# Designing a minibinder against 5-hydroxyisourate hydrolase

How can a small protein hold on to a surface that mixes greasy side chains, charges and exposed backbone? This site on 5-hydroxyisourate hydrolase from Alphaproteobacteria poses that problem, with nonpolar Leu, Phe and Pro residues close to His, Asp and Arg. A binder must cover the first group without leaving buried polar atoms short of partners.

Target sequence: MSGRLTTHVLDTSIGFPAEGIRIALYSMENSDKNFIKELTTNSDGRTDQNLLNSEEFFFGHFELNFHVGEYLKSNINNFPNLQGLLYDVIPIKFTIFSDRNYHIPLLLSPFGYSTYLGS

Starting binder, 94 residues: MPLEPLAREKFYLRYRGRRYLVYFNIFRRGEGEYKAGVMVFVDDPEEPFRTVGAKAVSISRERLEELKRLAADREALERLVKEIIDADERRRAQ

Folding the sequences together gives this model.
Amino acid sequence: MSGRLTTHVLDTSIGFPAEGIRIALYSMENSDKNFIKELTTNSDGRTDQNLLNSEEFFFGHFELNFHVGEYLKSNINNFPNLQGLLYDVIPIKFTIFSDRNYHIPLLLSPFGYSTYLGS
Amino acid sequence: MPLEPLAREKFYLRYRGRRYLVYFNIFRRGEGEYKAGVMVFVDDPEEPFRTVGAKAVSISRERLEELKRLAADREALERLVKEIIDADERRRAQ
């Protein structure tokens, strides 16, 4: 196949890419999680490798786990009214069902997140 | 490691019938480390929210004053953002 899976973590609370987010990818099979890969975001909020390259790409059900807790904890001083962390791990379940590029960014703040299929 | 803001810009831009949300920020991280970044999103009621482009780079002290002047020049910032948008549209058309 020729498709790939990529991500991008952007911190909307400061308007800047989020560095140091550990991201774990799993495939889901009959309720079983199968670990595929774990990457960490670079200074641009991207990963230096694809989560799935073309040789690894297959149709199925997947989960991305964004380990945001340590990142958010390091920035807690920017939000003096917060008395604790809302998020630690953000799981995003999704399906790959066509041979195309899947780009699934995470828009992150201490108060909420969103994700979507990009290009 | 905390990022200390040196310039922070957040604004909307309407371009070719679509509204975009723009961030342009310059931060200092520790002694002598400067970073600049731009983030552009489609943020239009007629379309799903999405990232158009986002980039952060380390910058030298020499470039810091140039980029601070860019941050203060909305017209120049908008030109940069329009180039980012046009590049994204070209990638999507391929």

Every structure and outcome here is computed, and none has been confirmed by experiment. Each candidate makes replacements in the binder and is compared with the parent sequence, the best design up to that point.

## Across the binder's sheet

True or false: serine in place of Ala54 would outperform the parent sequence? False, it is predicted to underperform. On strand 4, the alanine packs against target Leu10, whereas serine hydrogen-bonds to target His8. The new bond apparently fails to repay the lost nonpolar contact.

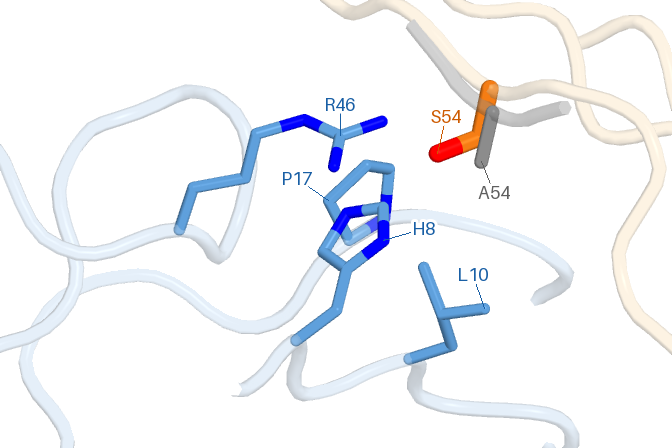
Serine in place of Ala54 near target His8 and Leu10, with the old side chain gray, the new one orange and target residues blue. The close-ups each come from a single predicted structure, whose polar contacts are dashed; only those that persist from model to model count as bonds in the text.

True or false: histidine in place of Tyr23, with glutamine in place of Arg29, strengthens binding? False; predicted binding gets much weaker. In the parent, these strand 2 residues cover target Gly15 and form a salt bridge with target Glu19, respectively. The candidate cannot be placed reliably on the target, so the cause stays uncertain.

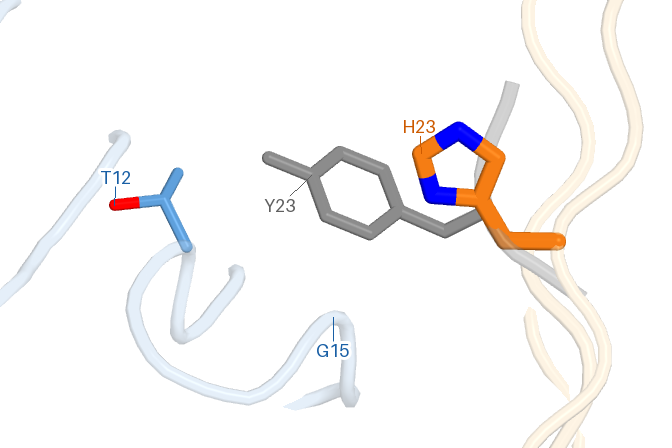
Histidine in place of Tyr23, near target Thr12 and Gly15.

Does tyrosine in place of Phe27, with tryptophan in place of Phe49, enhance affinity? No, computed affinity is comparable. On strand 2, tyrosine keeps the packing against target Phe16 and adds a hydrogen bond to the target's Ile14 backbone. In the loop, tryptophan still meets target Leu107 and gains a backbone hydrogen bond to target Tyr116. These additions do not explain the tie.

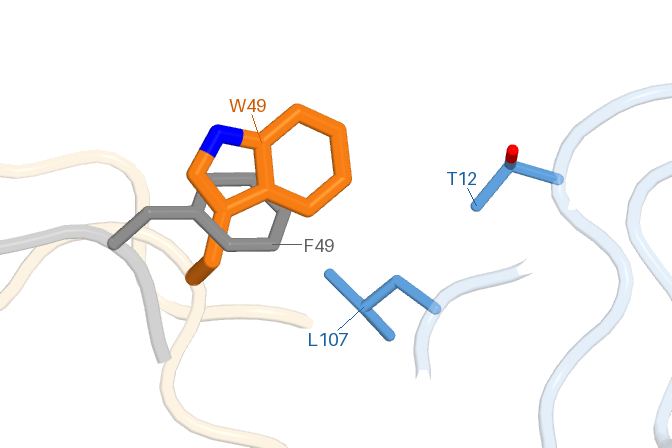
Tryptophan in place of Phe49, near target Thr12 and Leu107.

Is there any benefit from glutamine in place of Arg8, with aspartate in place of Phe49? The prediction shows neither benefit nor harm. Position 8, on strand 1, only grazes the target either way. Aspartate still rests against target Leu107, and binder Arg91 gains a hydrogen bond to target Ser119. Position 49 seems not to need a ring.

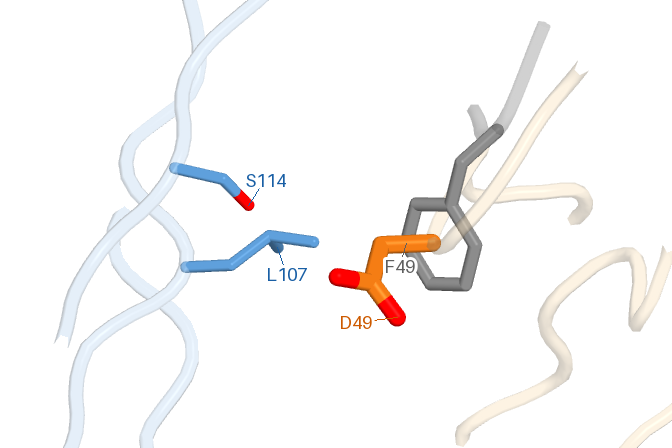
Aspartate in place of Phe49, near target Leu107 and Ser114.

True or false: isoleucine in place of Phe49, with glutamate in place of Thr51, would outperform the parent sequence? True, according to the prediction. Isoleucine maintains the contact with target Leu107. On strand 4, glutamate gives up threonine's side-chain hydrogen bond to target Tyr116 but keeps the backbone bond and the packing on target Leu10. It also hydrogen-bonds to target His8 and forms a salt bridge with target Arg46. An acid plausibly suits those neighbors, although neither replacement is tested alone. Both are carried forward.

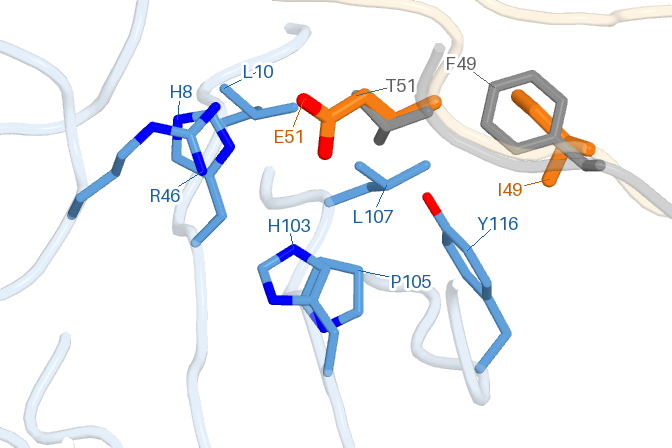
Glutamate in place of Thr51 and isoleucine in place of Phe49, near target His8, Arg46, Leu107 and Tyr116.

## Around target Ile14, Gly15 and Phe16

True or false: glutamine in place of Phe27 strengthens binding? False; modelled binding weakens sharply. Glutamine still lies against target Phe16, binder Asn25 joins it there, and binder Lys55 forms a salt bridge with target Asp44. A flexible amide is probably a poor substitute for a broad, nonpolar ring.

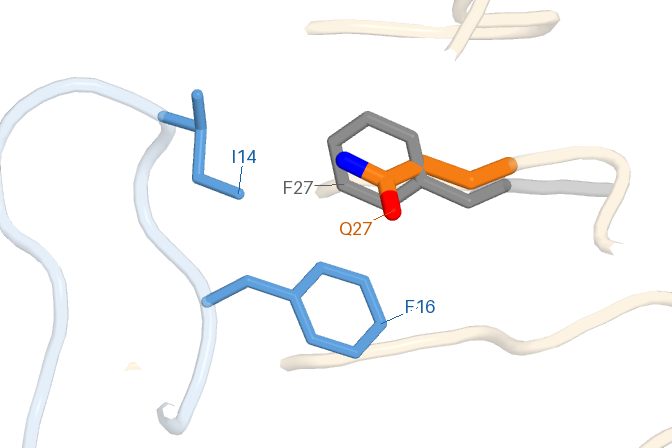
Glutamine in place of Phe27, near target Ile14 and Phe16.

Does aspartate in place of Asn25 enhance affinity? No, predicted affinity is greatly diminished. This strand 2 asparagine hydrogen-bonds to the target's Gly15 backbone, while aspartate barely reaches that stretch. Aspartate is similar in shape but charged and lacks the amide donor, which likely explains the loss. New contacts from binder Arg8 and Phe27 do not compensate.

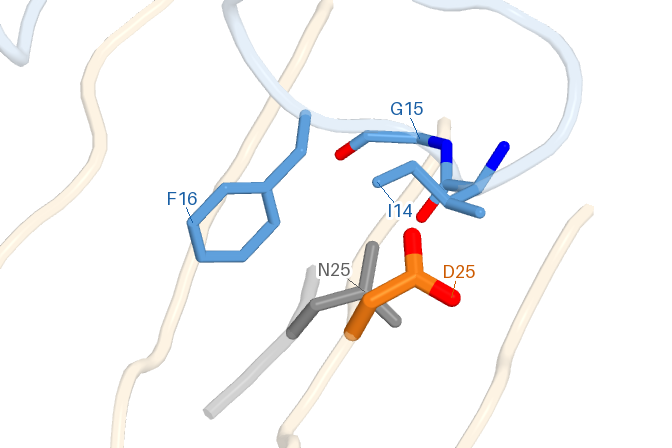
Aspartate in place of Asn25, near target Ile14, Gly15 and Phe16.

Is there any benefit from tyrosine in place of Phe27, with arginine in place of Lys35? Yes, a predicted benefit. Tyrosine again adds a hydrogen bond to the target's Ile14 backbone. On strand 3, arginine trades lysine's salt bridge with target Glu19 for a hydrogen bond to the target's Ser43 backbone. Both still pack on target Phe16, so each appears to combine nonpolar cover with a polar anchor. The pair shares the credit and enters the parent sequence.

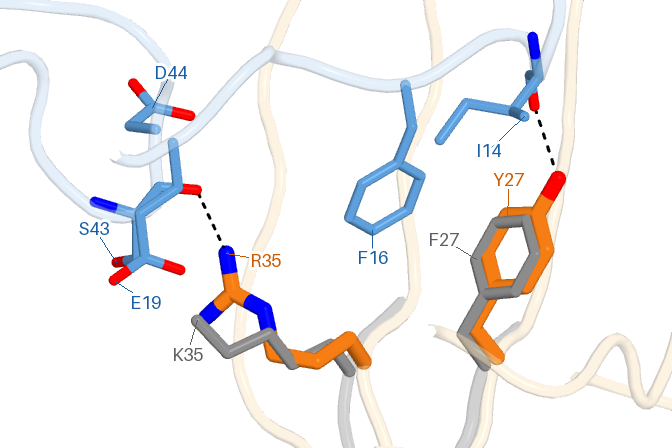
Arginine in place of Lys35 and tyrosine in place of Phe27, near target Ile14, Phe16, Glu19 and Ser43.

True or false: glutamine in place of Arg35 would outperform the parent sequence? False, it is expected to bind less well. Contact with target Phe16 survives and binder Met39 picks up target Pro17, but the bond to target Ser43 disappears. Arginine's reach, and perhaps its charge, seems useful here.

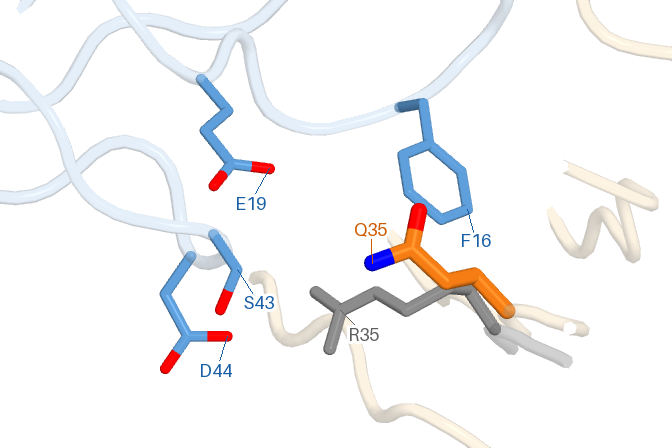
Glutamine in place of Arg35, near target Phe16 and Ser43.

True or false: isoleucine in place of Tyr27, with aspartate in place of Glu51, strengthens binding? False; computed binding is far weaker. Isoleucine meets target Phe16 but has no hydroxyl for the target's Ile14 backbone. The shorter acid bonds to target His8 and Tyr116 but leaves target Leu10. Binder Ala54 also loses its contacts with target Leu10 and Arg46. Either replacement could be responsible, and small gains elsewhere do not offset the damage.

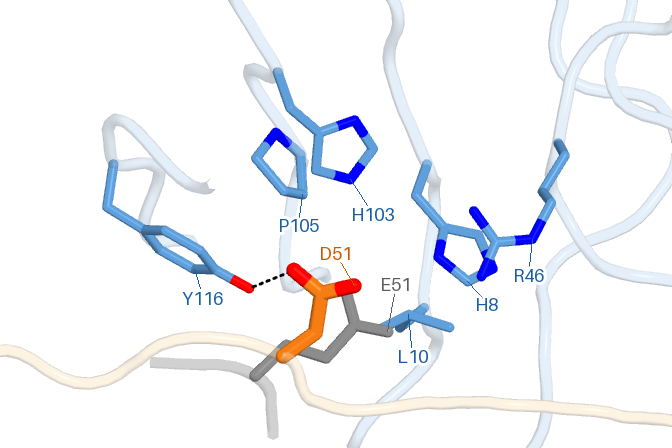
Aspartate in place of Glu51, near target His8, Leu10, Arg46 and Tyr116.

Does asparagine in place of Tyr27 enhance affinity? No, modelled affinity is diminished. The short amide loses the bond to the target's Ile14 backbone and only brushes target Phe16. As with glutamine, polarity seems unable to stand in for the ring.

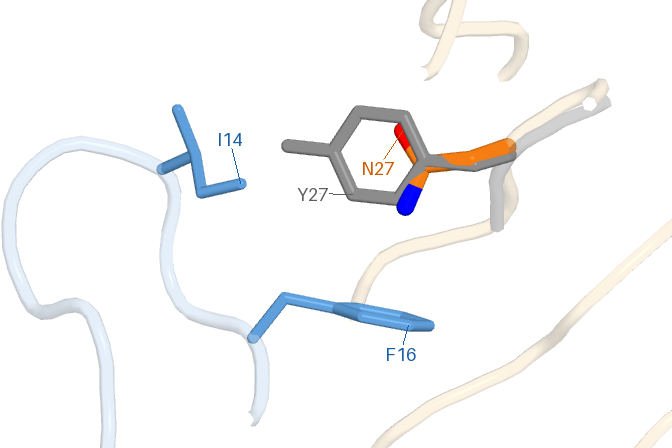
Asparagine in place of Tyr27, near target Ile14 and Phe16.

Is there any benefit from valine in place of Asn25, with tryptophan in place of Phe41? None; the pair is a large predicted liability. Valine packs on target Phe16 but forfeits asparagine's bonds to the target backbone, now at both Ile14 and Gly15. On strand 3, tryptophan meets target Thr12 instead of target Leu10 and Leu107. Lost hydrogen bonds, excess bulk or both may be responsible.

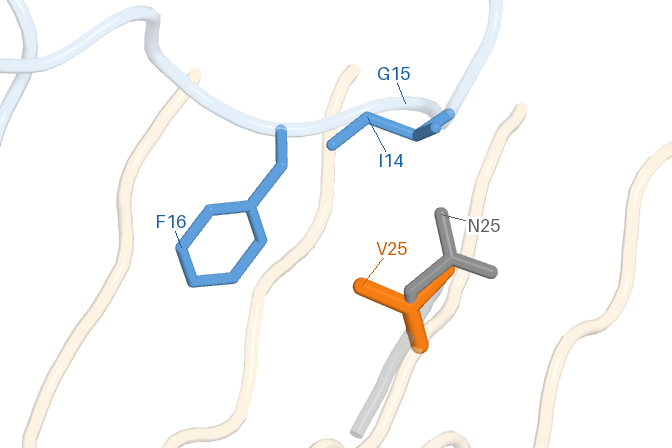
Valine in place of Asn25, near target Ile14, Gly15 and Phe16.

## The nonpolar patch and the rim

True or false: isoleucine in place of Met39 would outperform the parent sequence? False, the prediction is a tie. From strand 3, both side chains cover target Leu10, Gly15 and Phe16, suggesting that either nonpolar shape will serve. Methionine stays.

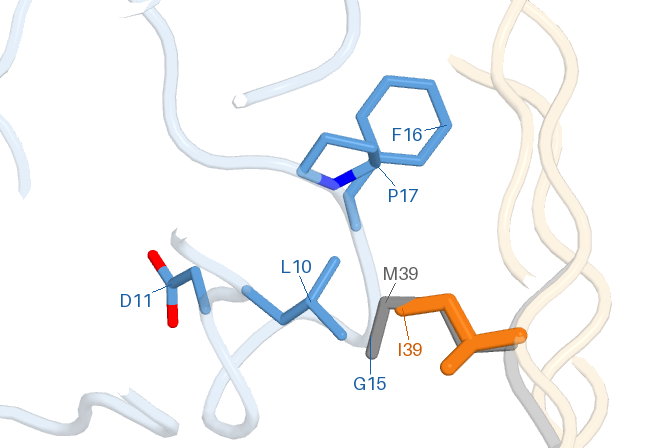
Isoleucine in place of Met39, near target Leu10, Gly15 and Phe16.

True or false: asparagine in place of Arg92 strengthens binding? False; predicted binding is essentially unchanged. This helix 2 arginine hydrogen-bonds to target Ser119, which asparagine scarcely reaches. The bond probably adds little, as is common where water can compete.

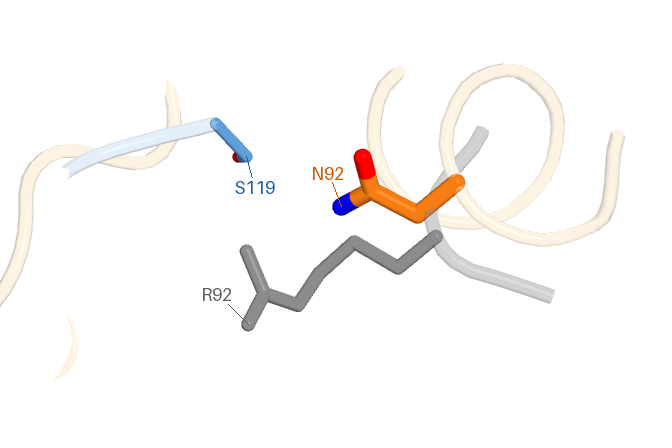
Asparagine in place of Arg92, near target Ser119.

Does methionine in place of Ala54, with lysine in place of Ala56, enhance affinity? No, computed affinity falls steeply. The two strand 4 alanines sit against target Leu10, Phe16 and Pro17, and their backbones bond to target Arg46 and Asp44. Long side chains may crowd this close approach, but the candidate yields no trustworthy arrangement to inspect.

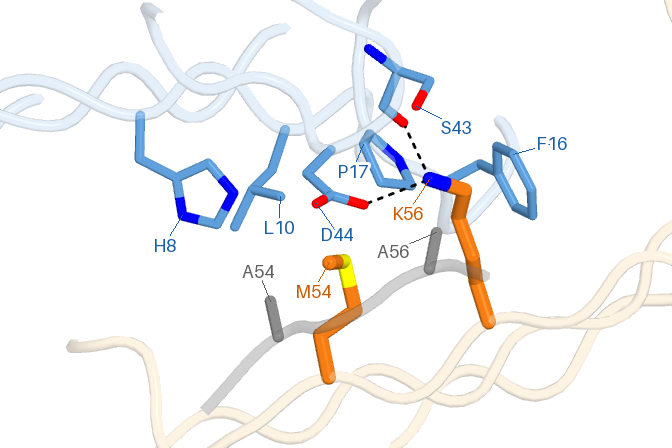
Lysine in place of Ala56 and methionine in place of Ala54, near target Leu10, Phe16, Pro17 and Asp44.

Is there any benefit from leucine in place of Phe41? Yes, the prediction improves. Phenylalanine packs on target Leu10 and Leu107, while leucine only skims them and target Thr12. Binder Glu51 gains packing against target His8, and binder Ala54 loses its backbone bond to target Arg46. The contacts offer no clear explanation, though a smaller side chain may let the surfaces settle together. Leucine joins the parent sequence.

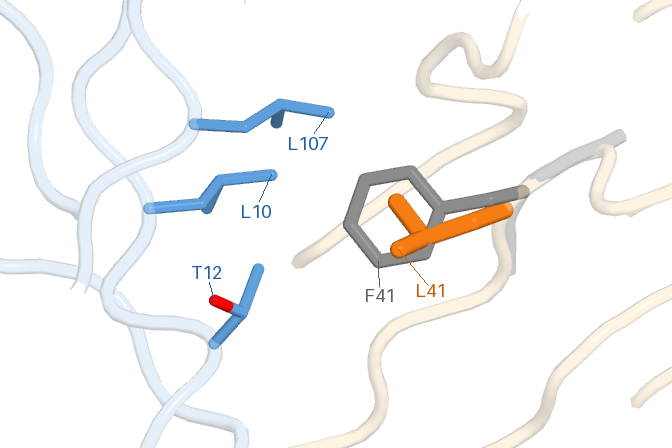
Leucine in place of Phe41, near target Leu10, Thr12 and Leu107.

True or false: tyrosine in place of Ala36, with tryptophan in place of Ala56, would outperform the parent sequence? False, it is predicted to fall far behind. Ala36, on strand 3, grazes target Phe16, but tyrosine finds no lasting contact. Tryptophan covers target Leu10, Phe16 and Pro17 while losing the backbone bond to target Asp44. Binder Arg35 leaves target Phe16 and pairs with Asp44, and binder Asn25 and Tyr27 both release the target's Ile14 backbone. The added bulk seems to disturb the surrounding fit.

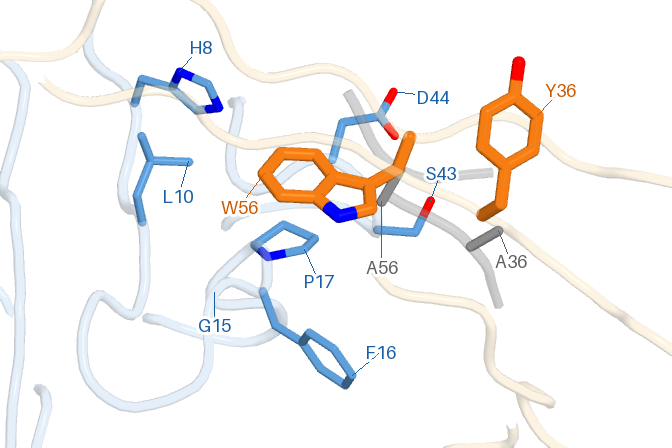
Tryptophan in place of Ala56 and tyrosine in place of Ala36, near target Leu10, Phe16, Pro17 and Asp44.

True or false: alanine in place of Leu41 strengthens binding? False; expected binding is much weaker. Leucine's light touch on target Leu10, Thr12 and Leu107 gives way to no persistent contact. Alanine probably leaves a gap, which points to an intermediate size as the best fit.

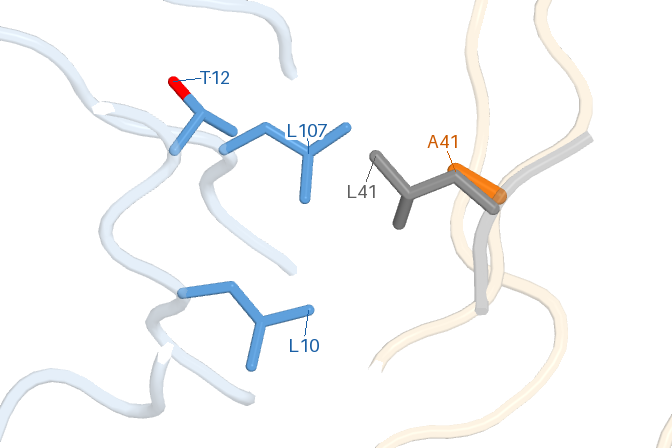
Alanine in place of Leu41, near target Leu10, Thr12 and Leu107.

Does phenylalanine in place of Tyr27, with leucine in place of Ala36, enhance affinity? No, predicted affinity is diminished. The ring still packs on target Phe16 but loses its bond to the target's Ile14 backbone. Leucine, like alanine, hardly meets the target. The missing hydroxyl is a plausible cause, though an effect of leucine cannot be excluded.

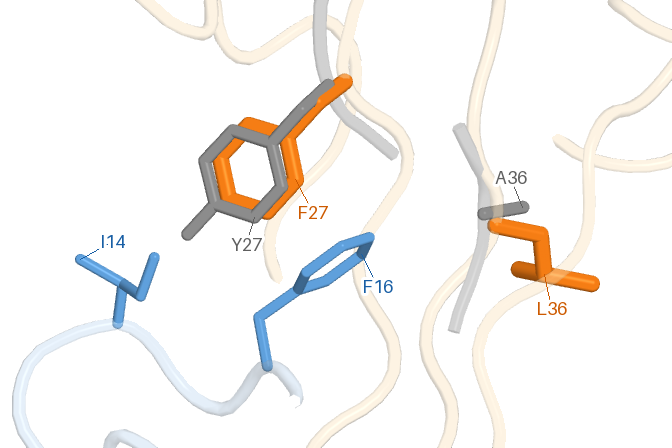
Phenylalanine in place of Tyr27 and leucine in place of Ala36, near target Ile14 and Phe16.

## What this target wants

The best design carries Tyr27, Arg35, Leu41, Ile49 and Glu51. It is predicted to bind far better than the starting binder, with a confidently modelled interface.

Best sequence: MPLEPLAREKFYLRYRGRRYLVYFNIYRRGEGEYRAGVMVLVDDPEEPIREVGAKAVSISRERLEELKRLAADREALERLVKEIIDADERRRAQ

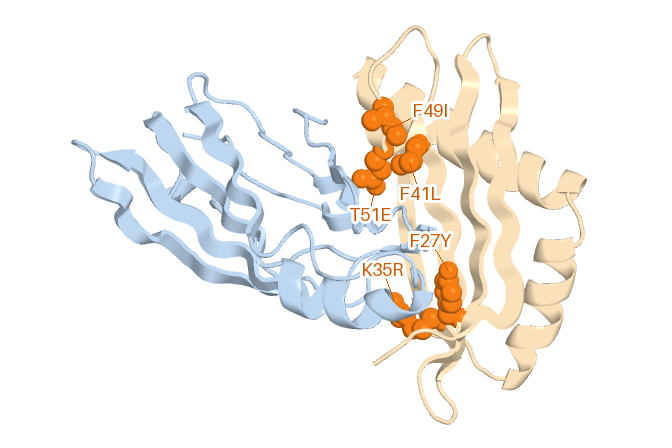
The whole final complex, with the target pale blue, the binder pale orange and side chains that differ from the start as orange spheres.

Around target Phe16, the predictions favor nonpolar cover combined with hydrogen bonds to the target backbone. On the binder, that means an amide at 25, an aromatic ring at 27, preferably tyrosine, and a long basic side chain at 35. Tyr23 and Arg29 flank this patch and are best retained, although they are only tested together.

Around target Leu10, the predictions favor medium-sized nonpolar side chains at binder positions 39 and 41 and alanines at 54 and 56. Glutamate at 51 appears well suited, long enough to lie on target Leu10 while reaching target His8 and Arg46. Binder positions 8, 49 and 92 look tolerant.

The predictions argue against an acid at binder position 25, an amide at 27, a tiny side chain at 41, serine at 54, and added bulk along the close-fitting alanines of strand 4.